# Shaping a nanobody against a sigma-70 region 2 protein

The target is an RNA polymerase sigma-70 region 2 domain-containing protein from Synechococcales.

Target sequence: MNPHAAANALALQHCDIAATVAGNISRRTGHPKEDLEQIAMLGIIQAARRYSPERGSFRPYARTYANGEVYHYLRDKGFLIKVPASWRELFARGQKLIRLGTDAAEVPERLGLNAERWREIAIACSQKVVACETPHYD

Starting nanobody sequence: EVQLVESGGGLVQPGGSLTLSCAASGFTFGYDFIAWYRQAPGKKRELVAAITDVGFTNYMDSVKGRFTISRDNAKNSVYLQMNSLRAEDTAVYYCARMYFNPGEDDSWGQGTLVTVSS

Predicted starting complex, target first:
């Protein structure tokens, strides 16, 4: 018997919160929405287990937990890379140029960077873990 | 000892503004989420605003656009700027830790009274 059956039922009534939170964070970080949605749902379950009427309405309470769980997961798995503020500023300027119609290939020159340096900045600021298989030749 | 101390409450006219402060001691803000709650006499306590360690903010609908929560980790403090106050905002306001490790005590302050009256 699951001693949290009532809390789990409450959390399941609010799955839409998980989808919304995951969508917002996926757009910000580039992480797959479906992975983040599962993590957000764990946050809603944690909220439901701790919830009492003293905490106000459940939905805003749960939304805060869902966001928190996803960001802590990303930090704990090393998917959020610390980068210098200057790199974050350059990345933001490059993204703005793209939004305004600059060809992505021209962005490094427009920022005074070579292409390799821009690629380093973009990888670091997108906060993705790049999984690479090293080829082995028999 | 973990403590949260609220200040800044008082009597204000409708349409007026107040800034509430919540100072933490006994811990340094890290991954904690901090929230402002309020409770009017005879009513259920409600979550007014919350802020996460990364600056995500959440507001109840009736205060959105009028209230702003912020945090200053260097001062170990959280603030609630309340503008365009209405009679319905009259309540005791509490600051509380929201997200924390399992097994830790729920930490919230003594409260500060905000009265909005003509």
């Amino acid at each position: 018997m699951n001693p949290h059956a009532a809390a789990n039922a409450l959390a399941l009534q609010h799955c839409d919160i998980a989808a919304t939170v995951a969508g917002n964070i996926s757009r910000r970080t580039g992480h797959p929405k479906e992975d983040l949605e599962q993590i957000a749902m764990l946050g809603i379950i944690q909220a439901a287990r701790r919830y009492s009427p003293e905490r106000g309405s459940f939905r805003p309470y749960a939304r805060t937990y869902a966001n928190g769980e996803v960001y802590h997961y990303l930090r704990d798995k090393g998917f959020l890379i610390k980068v210098p503020a200057s790199w974050r500023e350059l990345f933001a300027r490059g993204q703005k140029l793209i939004r305004l119609g600059t060809d992505a290939a021209e962005v490094p020159e427009r920022l005074g960077l070579n292409a390799e340096r821009w690629r380093e900045i973009a990888i670091a600021c997108s906060q993705k873990v790049v999984a690479c298989e090293t080829p082995h030749y028999d | 000892e973990v403590q949260l101390v609220e200040s800044g409450g008082g009597l204000v006219q409708p349409g007026g503004s107040l800034t509430l402060s919540c100072a933490a001691s006994g811990f340094t803000f890290g991954y904690d989420f901090i929230a402002w709650y309020r409770q009017a006499p005879g009513k259920k306590r409600e979550l007014v605003a919350a802020i996460t360690d990364v600056g995500f903010t959440n507001y109840m609908d009736s205060v959105k656009g009028r209230f702003t929560i912020s945090r200053d980790n260097a001062k170990n403090s959280v603030y609630l700027q309340m503008n365009s106050l209405r009679a319905e905002d009259t309540a005791v306001y509490y600051c509380a830790r929201m997200y924390f490790n399992p097994g830790e005590d729920d930490s919230w302050g003594q409260g500060t009274l905000v009265t909005v009256s003509s």

The site is mostly helical, running from target Pro60 to Arg75, with Arg50 and a loop bearing Arg55 alongside. Residues are numbered sequentially along each chain, without an antibody numbering scheme. All structures and binding effects here are computed, not measured. Each variant is built on the best binder so far, called the parent, and compared with it.

## The binder loops along the target helix

Problem: The first variant swaps phenylalanine 56 to threonine, asparagine 58 to serine, tyrosine 99 to histidine and aspartate 106 to glutamate. The old residues respectively touch target Asn67; Pro60, Arg63 and Thr64; Tyr65, Glu69 and His72; and Arg55. Would this hurt the binder's grip?

Solution: Yes, predicted binding weakens. The variant cannot be placed reliably, and no single swap can be blamed.

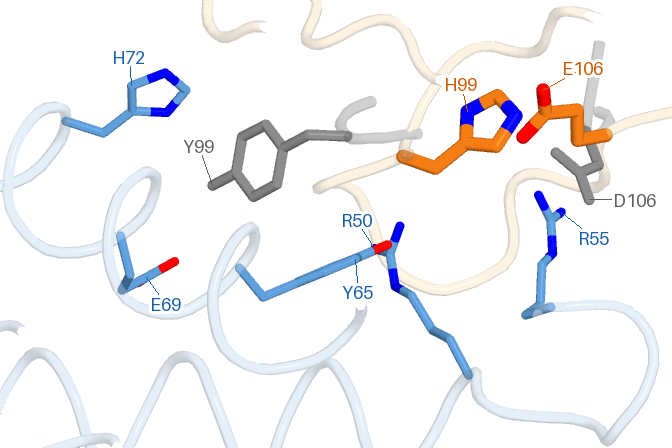
Tyrosine 99 to histidine and aspartate 106 to glutamate are overlaid on the parent's pose, old side chains gray and new ones orange, with target Arg55, Tyr65, Glu69 and His72 in blue. The close-ups each come from a single predicted structure, whose polar contacts are dashed; only those that persist from model to model count as bonds in the text.

Problem: Binder Phe33 rests against target Thr64, Gly68 and His72. Should swapping phenylalanine 33 to asparagine be considered a downgrade?

Solution: Yes, a predicted downgrade, with an uncertain pose. Target Gly68 has no side chain, probably leaving a hollow that a broad ring covers better than a small polar amide.

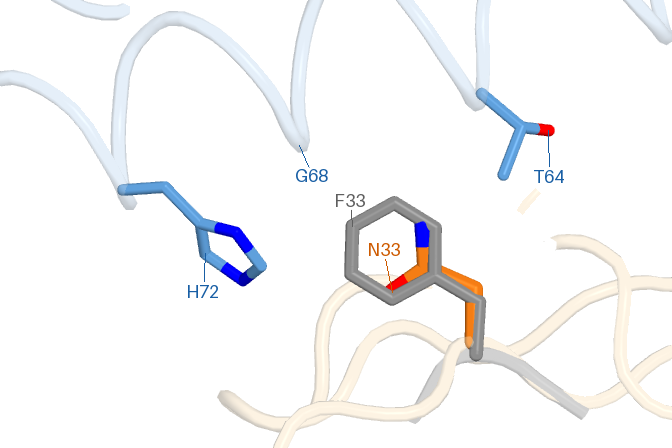
Phenylalanine 33 to asparagine is overlaid on the parent's pose beside target Thr64, Gly68 and His72.

Problem: This variant swaps tyrosine 31 to alanine, valine 54 to glycine, tyrosine 99 to aspartate and asparagine 101 to aspartate. Binder Tyr31 lies against target His72 and Arg75, and binder Tyr99 meets target Tyr65, Glu69 and His72. The valine only grazes target Tyr71 and Arg75, and the asparagine target Arg50. Gain, loss or no change?

Solution: Essentially no predicted change, so the parent stays. Binder Ala31 loses steady contact, but Asp101 forms a salt bridge with target Arg50, and the backbone of binder Asp99 hydrogen-bonds to target Arg50 and Tyr65. Gains and losses may cancel.

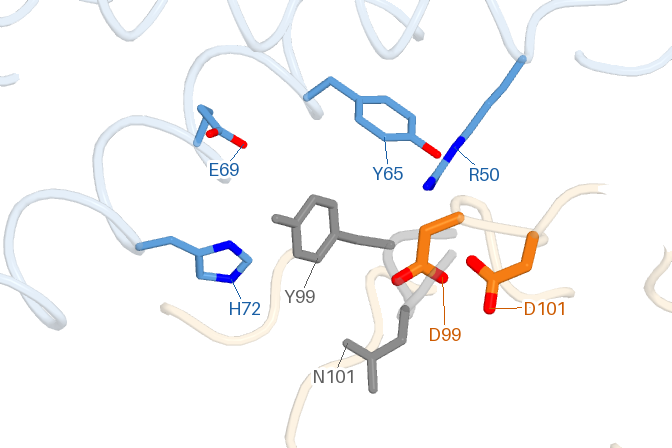
Tyrosine 99 to aspartate and asparagine 101 to aspartate appear with target Arg50, Tyr65, Glu69 and His72.

Problem: Binder Asp53 forms a salt bridge with target Arg75. Make a call on aspartate 53 to threonine: keep, cut or indifferent?

Solution: Cut; modelled binding worsens and no dependable pose emerges. Neutral threonine presumably cannot replace the charge pairing.

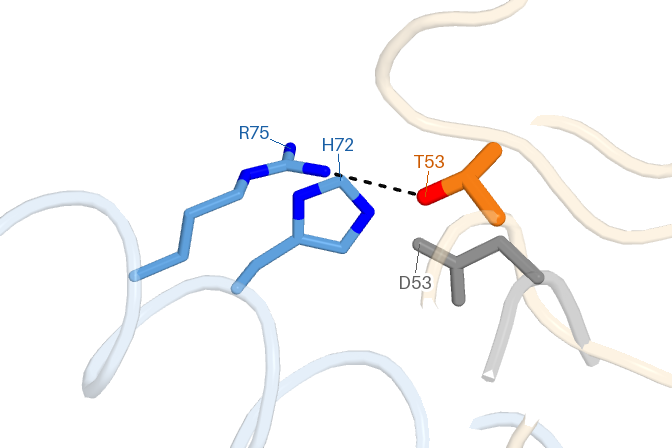
Aspartate 53 to threonine is shown with target His72 and Arg75.

## CDR3 and its surroundings

Problem: Binder Tyr99 leans on target Tyr65 and His72 and hydrogen-bonds to Glu69 and His72. Would swapping tyrosine 99 to proline hurt the grip?

Solution: No, it is predicted to improve it, and this variant becomes the parent. In a shifted pose, the backbone of binder Pro99 hydrogen-bonds to target Arg50 and Tyr65, while binder Phe100 takes over contact with target Glu69 and His72. Proline restricts backbone motion and may hold the loop in a useful shape.

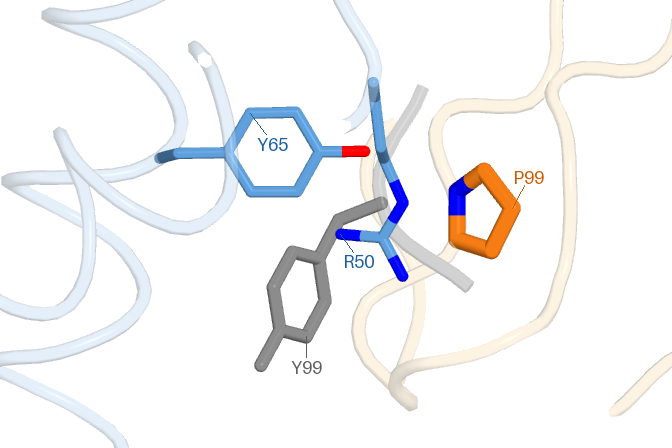
Tyrosine 99 to proline appears with target Arg50 and Tyr65, the old binder overlaid on the new pose.

Problem: Binder Met98 nestles among target Tyr61, Thr64 and Tyr65. Is methionine 98 to phenylalanine a downgrade?

Solution: Yes, a large predicted downgrade, without a reliable pose. In this parent, a rigid ring may not fit where flexible methionine does.

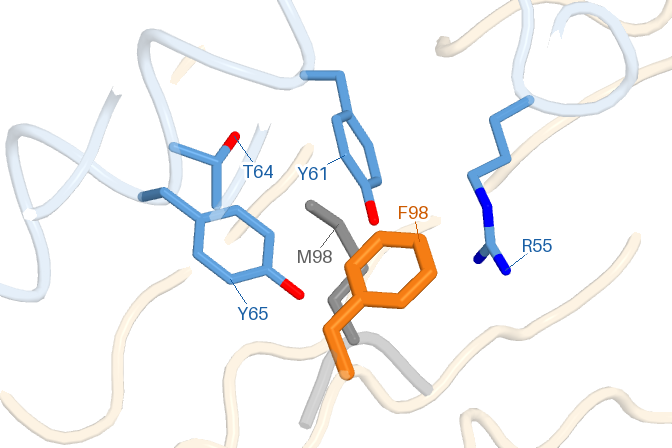
Methionine 98 to phenylalanine is shown with target Arg55, Tyr61, Thr64 and Tyr65.

Problem: Binder Phe100 lies against target Glu69 and His72. Gain, loss or no change from phenylalanine 100 to lysine?

Solution: A computed loss. The pose shifts, and the lysine hydrogen-bonds to target His72 and, through its backbone, Gln46, but sits near positive target Arg75. That repulsion, plus a lost bond from binder Pro99 to target Arg50, may explain the result.

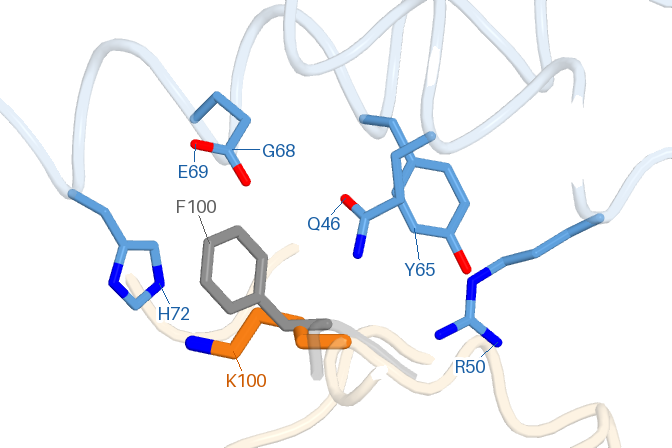
Phenylalanine 100 to lysine is shown with target Gln46, Arg50, Glu69 and His72.

Problem: This variant swaps alanine 50 to tryptophan, phenylalanine 56 to methionine, asparagine 58 to phenylalanine and phenylalanine 100 to tyrosine. The old residues respectively meet target Thr64; Tyr71, faintly; Pro60, Arg63 and Thr64; and Glu69 and His72. Keep, cut or indifferent?

Solution: Cut; binding is expected to worsen. The binder sits differently, with its Trp50 on target Gln38, Met41 and Ile45, its Phe58 on target Gln38, and its Met56 and Tyr100 lacking steady partners. Added bulk may crowd it out of its former position.

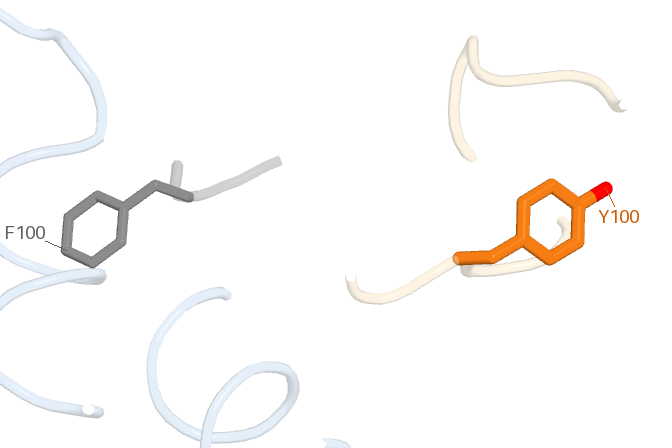
Phenylalanine 100 to tyrosine is shown with the old binder overlaid on the new pose and no target residue near enough to draw.

Problem: Binder Asp106 pairs with target Arg55 and hydrogen-bonds to target Tyr61. Would aspartate 106 to arginine hurt the grip?

Solution: Yes, predicted binding weakens greatly, and the pose is unresolved. Reversing the charge likely turns attraction to target Arg55 into repulsion.

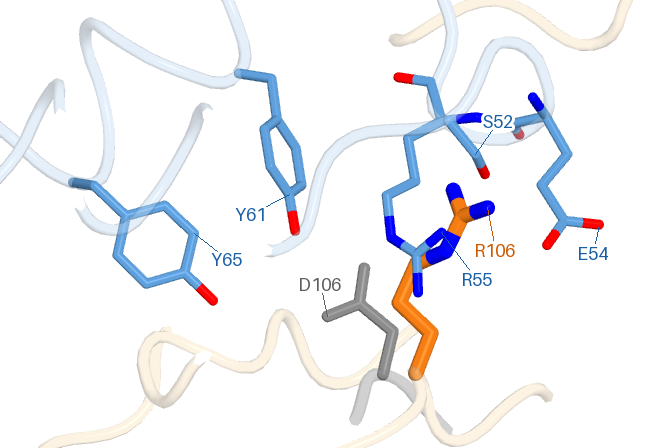
Aspartate 106 to arginine is overlaid on the parent's pose near target Glu54, Arg55, Tyr61 and Tyr65.

Problem: This variant swaps tyrosine 31 to glutamate, proline 99 to glutamate, phenylalanine 100 to isoleucine and proline 102 to isoleucine. The old residues respectively contact target His72; Arg50 and Tyr65; Glu69 and His72; and, lightly, Gln46 and Arg50. Should it count as a downgrade?

Solution: Yes, a steep one in the prediction, with no trustworthy pose. Removing both prolines may loosen CDR3, though the swaps' effects cannot be separated.

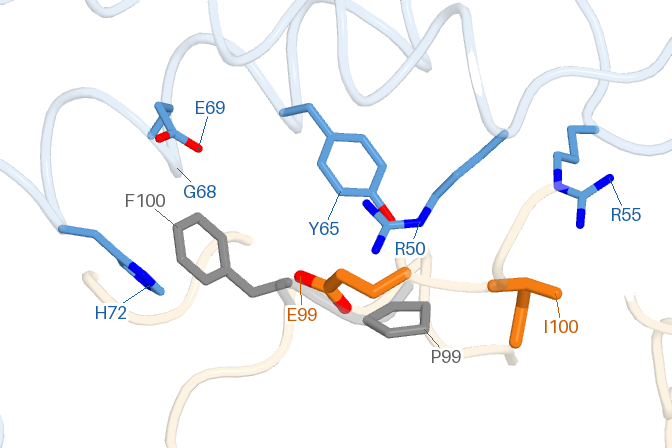
Phenylalanine 100 to isoleucine and proline 99 to glutamate are overlaid on the parent's pose near target Arg50, Tyr65, Glu69 and His72.

## The target's tyrosines and flanking arginines

Problem: This variant swaps aspartate 32 to tyrosine, threonine 52 to isoleucine, asparagine 58 to aspartate and methionine 98 to phenylalanine. Binder Asp32 has no steady partner. The others respectively touch target Thr64 and Gly68, lightly; Pro60, Arg63 and Thr64; and Tyr61, Thr64 and Tyr65. Gain, loss or no change?

Solution: A predicted gain, and all four swaps join Pro99 in the parent. The pose shifts. Binder Ile52 settles against target Tyr71 and His72, and binder Asp58 forms a salt bridge with target Arg63. Binder Phe98 keeps methionine's partners, while Tyr32 finds none. Since Phe98 fares poorly alone, its companions may help accommodate it, but none can claim the credit individually.

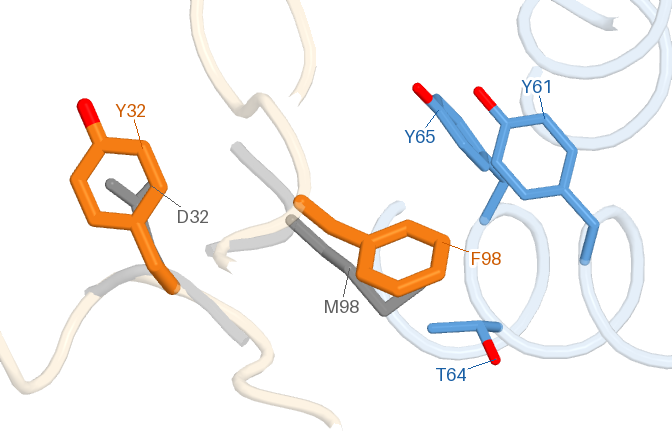
Methionine 98 to phenylalanine and aspartate 32 to tyrosine appear with target Tyr61, Thr64 and Tyr65, the old binder overlaid on the new pose.

Problem: Binder Phe98 now sits against target Tyr61, Thr64 and Tyr65. What is your call on phenylalanine 98 to valine: keep, cut or indifferent?

Solution: Cut; computed binding worsens. In a shifted pose, valine touches target Thr64 and Tyr65 but seems too short to reach Tyr61.

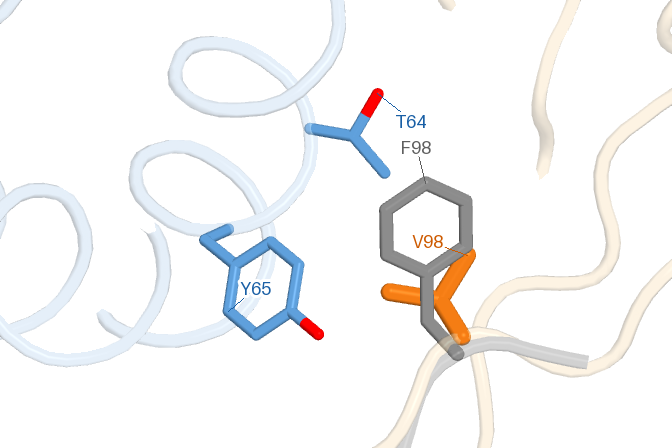
Phenylalanine 98 to valine appears with target Thr64 and Tyr65, the old binder overlaid on the new pose.

Problem: This variant swaps glycine 30 to tyrosine, phenylalanine 56 to valine, aspartate 58 to tyrosine and aspartate 106 to methionine. The glycine brushes target Arg75, the phenylalanine contacts target Ile25, Tyr71 and Leu80, and the aspartates pair with target Arg63 and Arg55. Would the grip suffer?

Solution: Yes, predicted binding falls sharply, and no convincing pose emerges. Losing both acidic side chains is a plausible cause, though the other swaps may contribute.

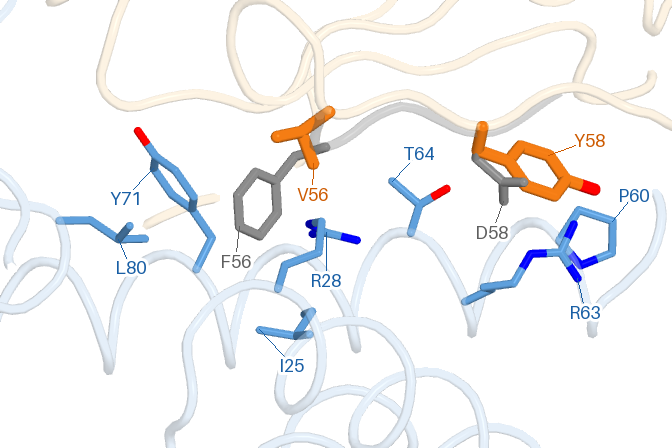
Phenylalanine 56 to valine and aspartate 58 to tyrosine are overlaid on the parent's pose near target Ile25, Arg63, Tyr71 and Leu80.

Problem: In the current parent, binder Phe100 rests on target His72. Is phenylalanine 100 to lysine a downgrade here?

Solution: No, a predicted upgrade, and it is carried forward. The pose shifts, the lysine's backbone hydrogen-bonds to target Arg50, binder Phe33 regains target Tyr65 and His72, and binder Tyr37 regains target Arg55. This time the lysine shows no close approach to target Arg75, which may be why the same swap fares differently.

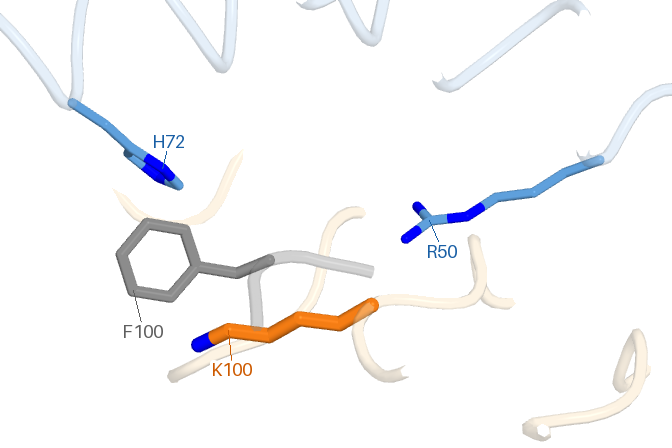
Phenylalanine 100 to lysine is shown with target Arg50 and His72.

Problem: The backbone of binder Arg97 hydrogen-bonds to target Arg55. Gain, loss or no change from arginine 97 to asparagine?

Solution: A large predicted loss. The asparagine has no steady target partner. Binder Tyr32 gains contacts on the helix, but binder Phe33 loses target Gly68 and His72, and binder Ile52 loses target Tyr71. A lost backbone bond hardly explains so much, so the arginine side chain may support the binder's own loops.

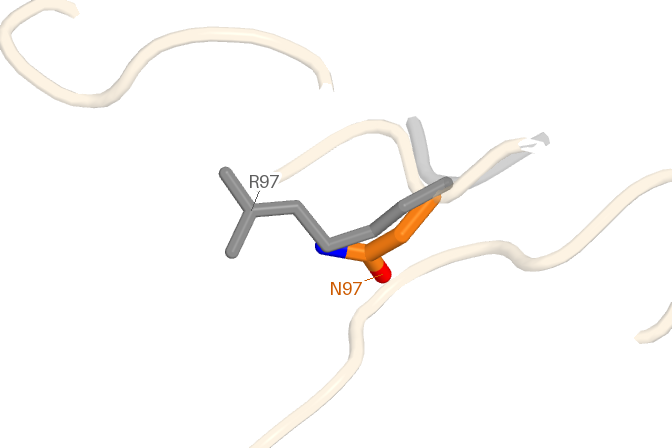
Arginine 97 to asparagine is shown with no target residue near enough to draw.

## The whole interface

The best design carries Tyr32, Ile52, Asp58, Phe98, Pro99 and Lys100, and is predicted to bind far better than the start, with a confidently modelled interface.

Final sequence: EVQLVESGGGLVQPGGSLTLSCAASGFTFGYYFIAWYRQAPGKKRELVAAIIDVGFTDYMDSVKGRFTISRDNAKNSVYLQMNSLRAEDTAVYYCARFPKNPGEDDSWGQGTLVTVSS

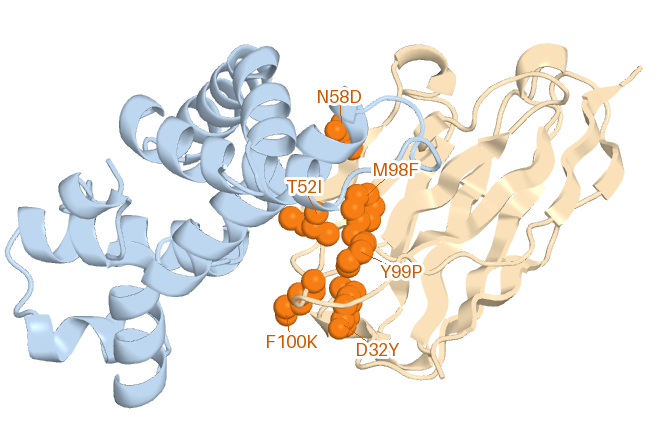
The final complex shows the target in pale blue and the binder in pale orange, with side chains that differ from the start as orange spheres.

The predictions favor acidic side chains facing this target's arginines: binder Asp53 with target Arg75, binder Asp106 with target Arg55, and binder Asp58 with target Arg63. Single swaps support the first two, while the third is tested only in combination.

Between these charges, they favor hydrophobic cover for the helix. Binder Phe33 lies over target Gly68, and binder position 98 appears to need enough reach to meet target Tyr61. Binder Ile52 and Phe56 contact target Tyr71, though neither is tested alone. In CDR3, Arg97 and Pro99 are preferred, perhaps for loop shape, since both bond to the target through their backbones.

The predictions argue against removing or reversing the acidic charges, shrinking binder positions 33, 97 or 98, and, less certainly, adding bulky rings at 50 and 58. Binder Phe98 and Lys100 depend on their surroundings, so a swap rejected in one parent can deserve another try when the pose changes.